Side-chain substitutions in a minibinder against YerC/YecD

A tyrosine stands out in the binding site of the TrpR-related protein YerC/YecD from Eubacteriales, its aromatic ring set in a largely helical surface rich in serines and arginines. An 86-residue minibinder was modelled against this site. All structures and effects on binding described here were inferred by computation, and none was observed experimentally.

Target sequence, possibly one domain of the protein: MLKLFEVLARIDDEEECRALFEDLCTYAEIEKMEQRIACAQMLLDGETYNSIIEKTDISSATLSRVSRCIRHGSGGYSRVLAGLREEDDKC

Starting binder sequence: SAVRDRAEELAEDAIDLGEDVIEEPTDDLISFFRLFMRDGLKELSKLAAAVEAADDDDADDDLRAIRTAASILTPTFDYVMSKINQ

In the starting model, the binder's first helix presented E9, D13, D16 and D20 to target R65, R68 and R71. Its second helix, from D28 to D39, lay against the tyrosine, target Y49, and the surface extending to S64. Every trial modified the best design so far and was compared with it.

Trial 1. With D changed to E at position 28, in the second helix, predicted binding deteriorated greatly. The aspartate had rested against target T48 and Y49, hydrogen bonding to the backbone of Y49 and N50 and to the N50 side chain. The variant could not be placed reliably on the target. Glutamate has the same charge, so its extra methylene may have pushed the carboxylate out of register. D28 was retained.

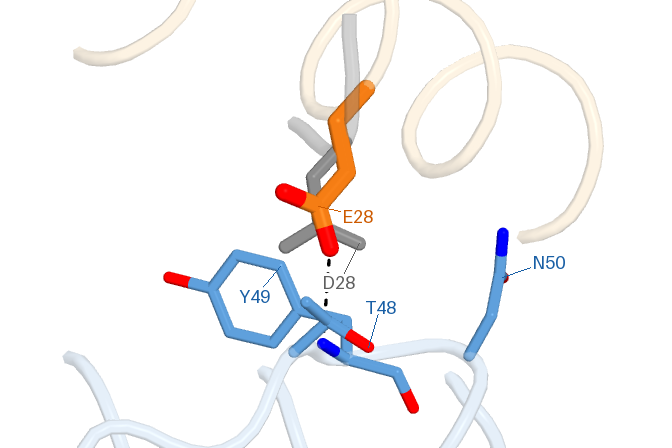
D to E at position 28, with the old side chain in gray, the new in orange, and target T48, Y49 and N50 in blue. Only one of the repeated predictions is pictured each time, with dashes for its possible hydrogen bonds; some don't hold up in repeat predictions, and the text doesn't count them.

Trial 2. Once D to L at position 13 was introduced in the first helix, the modelled interaction strengthened. Aspartate had formed salt bridges with target R65 and R68, whereas leucine lay against both and also reached S64. Arginine has a hydrocarbon stem, and covering these stems may have been worth more than solvent-exposed charge pairs. L13 was carried forward.

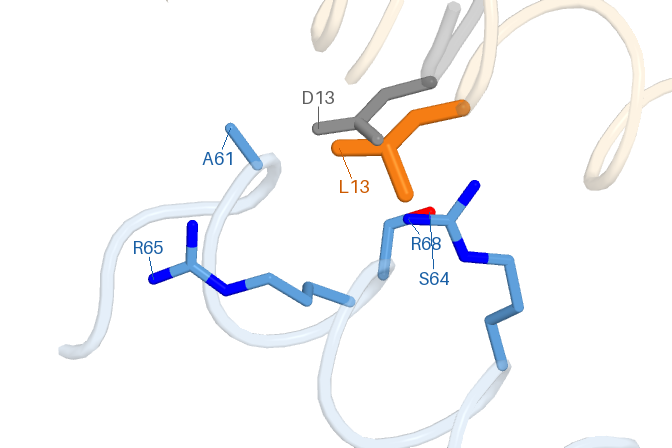
D to L at position 13, beside target A61, S64, R65 and R68.

Trial 3. As for F to W at position 32, in the second helix, computed binding got much worse. Phenylalanine had nestled among target Y49, I53, S60, L63 and S64. Tryptophan gave no dependable arrangement of the complex, suggesting that its larger ring system did not fit. F32 stayed.

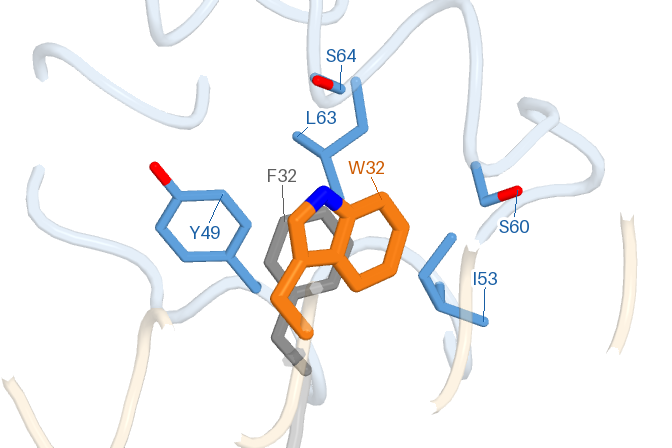
F to W at position 32, among target Y49, I53, S60, L63 and S64.

Trial 4. After E to W at position 12, in the first helix, the binder's predicted grip loosened. Glutamate had only grazed target R68. Tryptophan packed against it, but binder D20 lost its packing with target R71, so the new contact may have come at a cost farther along the helix. The substitution was dropped.

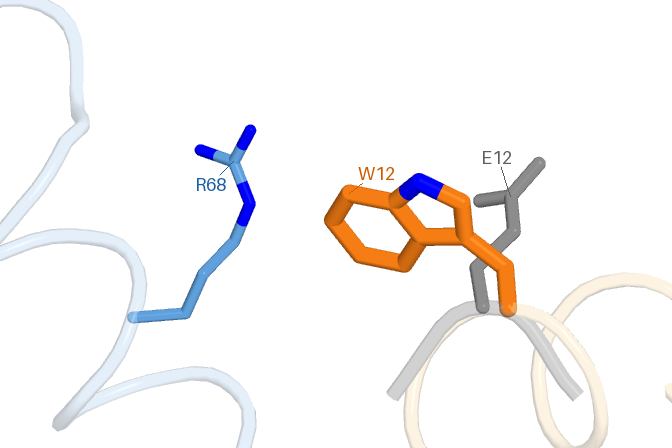
E to W at position 12, beside target R68.

Trial 5. L to M at position 17, in the first helix, was expected to leave binding about as it was. Both side chains merely brushed target S64, so methionine's flexibility apparently had little to offer. L17 remained.

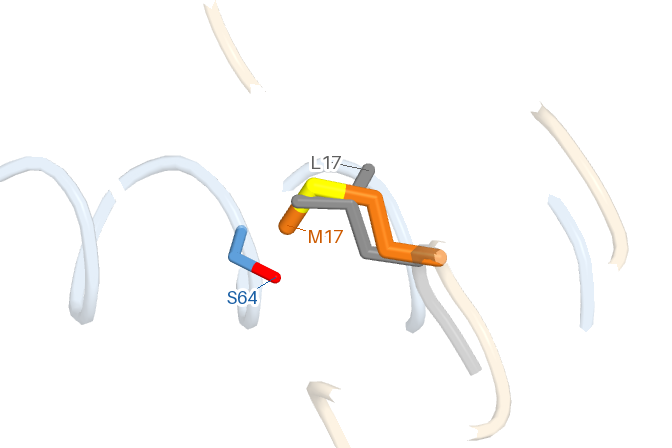
L to M at position 17, near target S64.

Trial 6. For the variant with F to K at position 32, modelled binding deteriorated sharply, and no trustworthy placement emerged. Lysine removed the ring that had joined target Y49, I53 and L63 in a hydrophobic cluster, and its charge would presumably have been costly to bury there. It was discarded.

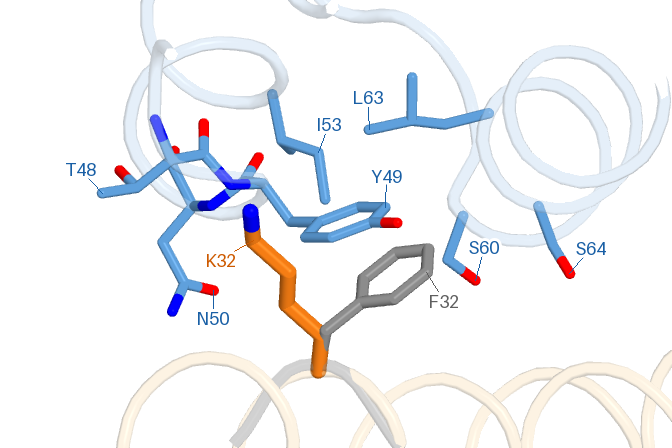
F to K at position 32, superimposed on the earlier design's pose, with target Y49, I53, S60, L63 and S64.

Trial 7. Once L to D at position 13 and P to G at position 25 were introduced together, the predicted interaction weakened. The restored aspartate paired with target R65 but lacked leucine's packing on S64 and R68. Binder D28 also lost its hydrogen bond to the target N50 backbone. Position 25, in a loop, made no lasting target contact in either form. Trial 2 pointed to the loss of leucine as a cause, although glycine's flexibility could have contributed. Neither substitution was kept.

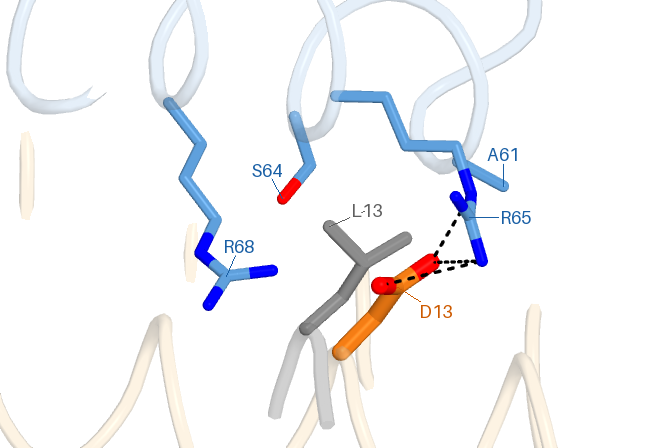
L to D at position 13, beside target A61, S64, R65 and R68.

Trial 8. When it came to D to E at position 20, in the first helix, computed binding got better. Glutamate preserved the packing and salt bridge with target R71 and added a hydrogen bond to Y49, a likely benefit of its longer reach. Meanwhile, binder D16 switched its salt bridge from target R68 to R71. E20 was adopted.

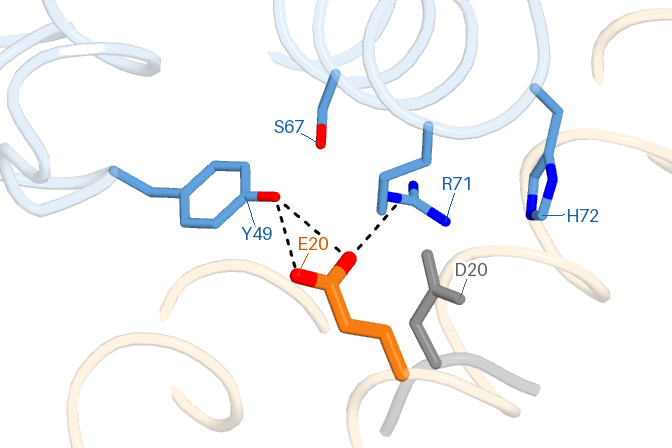
D to E at position 20, with target Y49, S67, R71 and H72.

Trial 9. With D to N at position 28, the modelled grip on the target loosened. Asparagine still lay against target T48 and Y49 and bonded to the Y49 backbone, but the hydrogen bonds to N50 disappeared, and binder D16 returned from target R71 to R68. The amide replaces an accepting oxygen with a donor group, which probably left the network incomplete. D28 stayed.

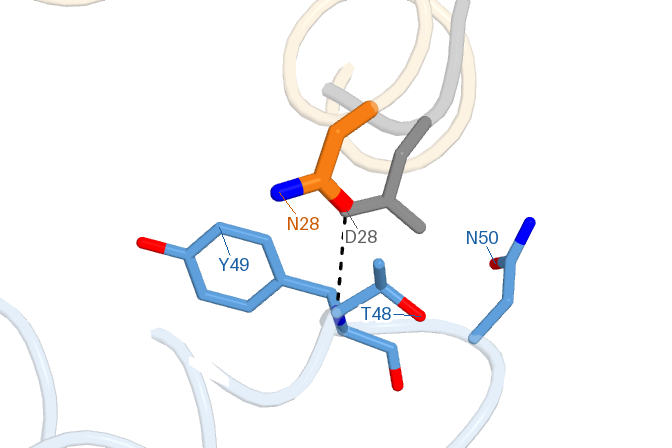
D to N at position 28, beside target T48, Y49 and N50.

Trial 10. E to Q at position 20 was expected to improve binding. Glutamine kept the hydrogen bond to target Y49 while giving up the packing and salt bridge with R71. A negative charge thus seemed unnecessary here, though the contacts did not explain the gain. Q20 joined L13 in the best design so far.

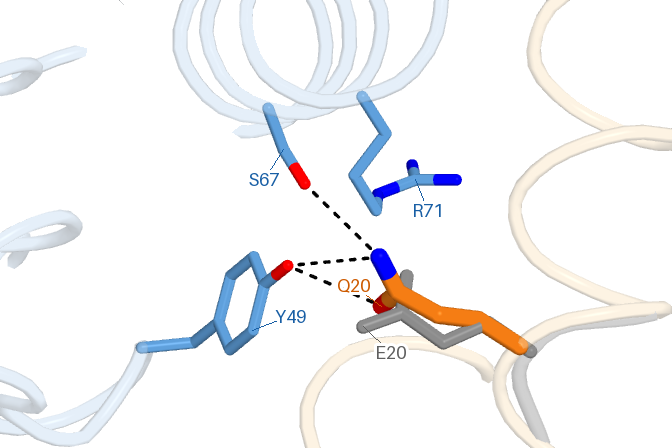
E to Q at position 20, with target Y49, S67 and R71.

Trial 11. For F to E at position 32, predicted binding deteriorated severely, leaving the binder's placement uncertain. Glutamate, like lysine, was a poor substitute for the ring against target Y49, I53 and L63, suggesting that this patch disfavored charge of either sign. F32 was retained.

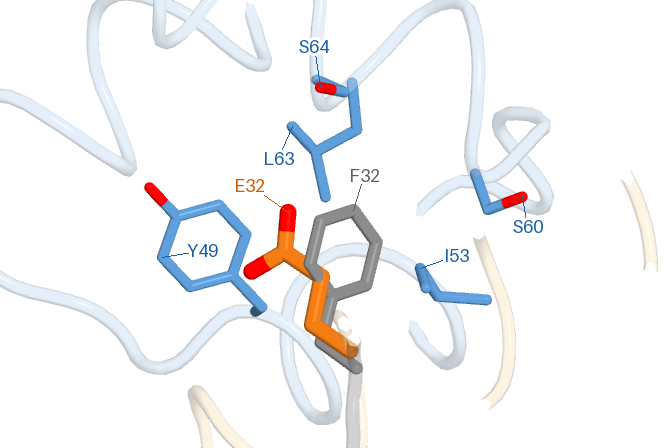
F to E at position 32, overlaid on the earlier design's pose, among target Y49, I53, S60, L63 and S64.

Trial 12. Once F to Y at position 36 was introduced in the second helix, the computed interaction persisted essentially unaltered. Both rings covered target S60, A61 and S64, and the added hydroxyl brought no evident advantage. F36 remained.

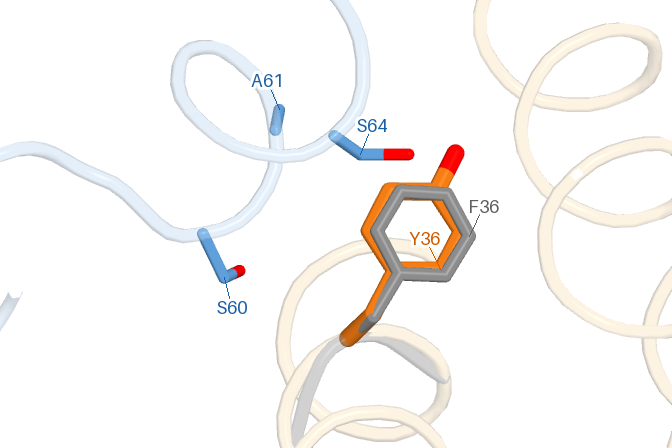
F to Y at position 36, beside target S60, A61 and S64.

Trial 13. In the case of D to L at position 28, modelled binding got far worse, with no convincing bound arrangement. Leucine branches much as aspartate does, but its side chain cannot accept hydrogen bonds from target Y49 and N50. Shape alone was apparently insufficient, and D28 was kept.

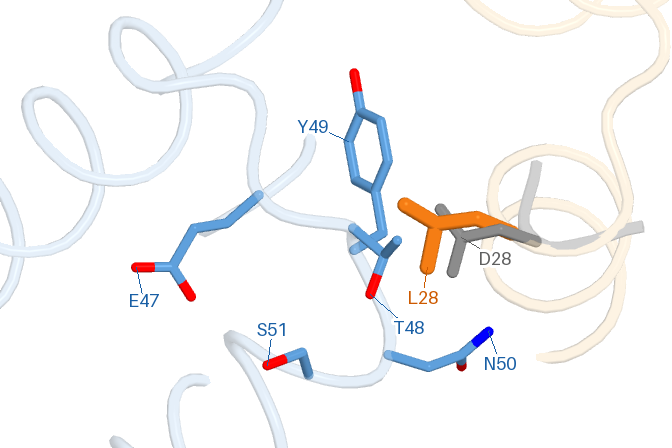
D to L at position 28, superimposed on the earlier design's pose, with target residues E47 through S51.

Trial 14. After F to T at position 36, the predicted grip loosened greatly. Where the ring had covered target S60, A61 and S64, threonine scarcely reached S60, and the binder shifted. Binder L13 left target S64 for S60 and A61, and binder E9 came against A61. The salt bridges from binder E9 and E12 to target R65 and R68, respectively, were lost. The ring's bulk had probably helped seat both helices, and F36 was retained.

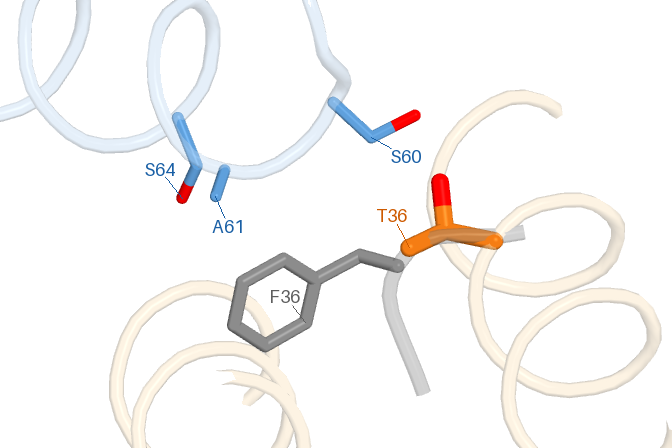
F to T at position 36, near target S60, A61 and S64.

Trial 15. L to S at position 13, combined with D to S at position 28, was expected to weaken binding drastically. No reliable complex emerged. Serine was probably too small to replace either leucine's packing on target S64, R65 and R68 or aspartate's bonds to Y49 and N50, but the two effects could not be separated. Both substitutions were dropped.

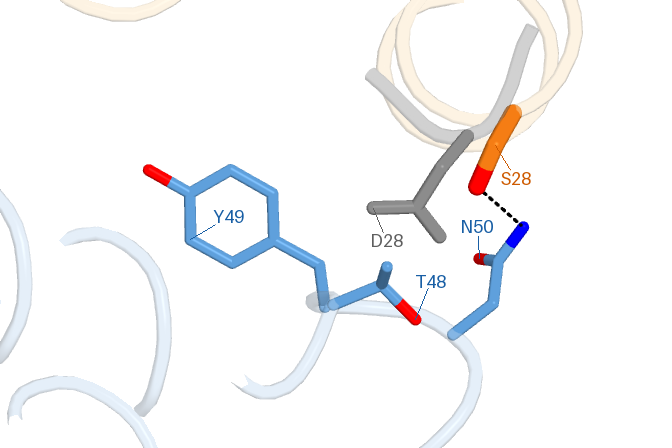
D to S at position 28, beside target T48, Y49 and N50.

Trial 16. For the variant with K to S at position 46 and A to S at position 54, predicted binding persisted nearly unchanged. These second-helix positions had no stable contact with the target before or after, consistent with their lying outside the interface. Neither substitution was carried forward.

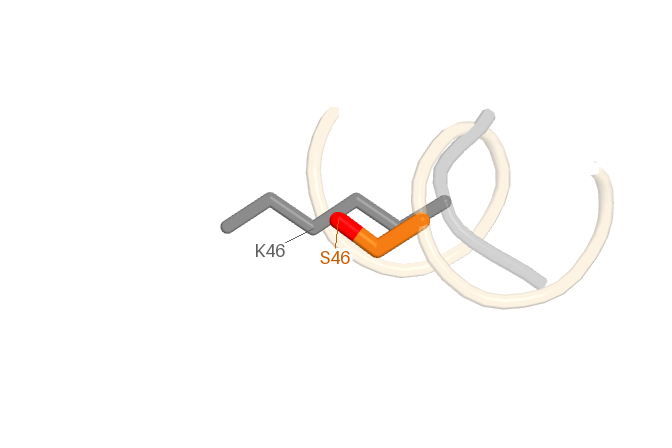
K to S at position 46, with no target residue near enough to be drawn.

Trial 17. Once Q to F at position 20 and E to R at position 52 were introduced, the modelled interaction strengthened. Phenylalanine exchanged glutamine's hydrogen bond to target Y49 for packing against Y49 and R71, whose aromatic and guanidinium groups are natural partners for a ring. Position 52, in the second helix, made no persistent target contact in either form. F20 was therefore the likelier contributor, but it was not tested alone, and the charge reversal may have mattered. Both were kept.

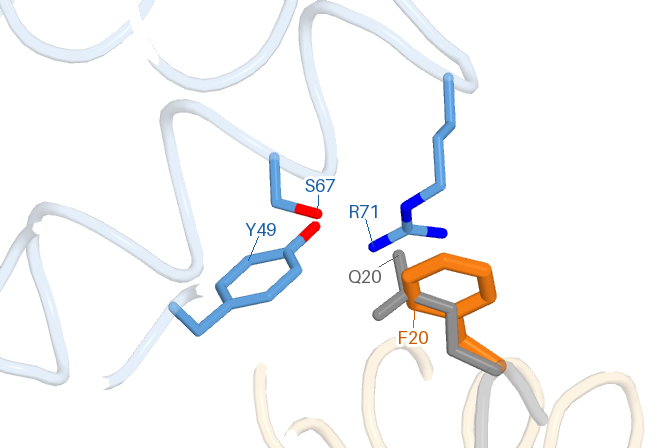
Q to F at position 20, with target Y49, S67 and R71.

The best design overall differed from the start by L13, F20 and R52. It was predicted to bind far better than the starting design, and its interface was modelled with confidence.

Final binder sequence: SAVRDRAEELAELAIDLGEFVIEEPTDDLISFFRLFMRDGLKELSKLAAAVRAADDDDADDDLRAIRTAASILTPTFDYVMSKINQ

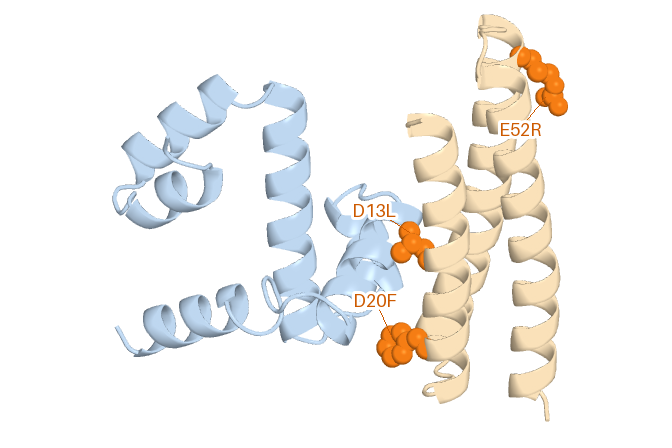
The whole final complex, with the target in pale blue, the binder in pale orange, and side chains that differ from the start as orange spheres.

Taken together, the predictions favored a closely fitted second helix. Binder position 28 called for aspartate, hydrogen bonded to target Y49 and N50, and position 32 for phenylalanine, seated among target Y49, I53 and L63. Position 36 accepted either phenylalanine or tyrosine over the target's small S60, A61 and S64. Binder L29 and L35 added packing, and S31 and D39 added hydrogen bonds, though these positions were never varied.

On the first helix, the predictions favored a mixture of nonpolar and acidic side chains against the target's arginines. Leucine suited position 13, and position 20 did best with an uncharged side chain that reached target Y49, either glutamine or, alongside binder R52, phenylalanine. Binder E9, E12 and D16 supplied the salt bridges. The substitutions to avoid, by these predictions, were a longer or uncharged side chain at position 28, a charge or a larger ring at 32, a small residue such as threonine at 36, tryptophan at 12, and a return to aspartate at 13.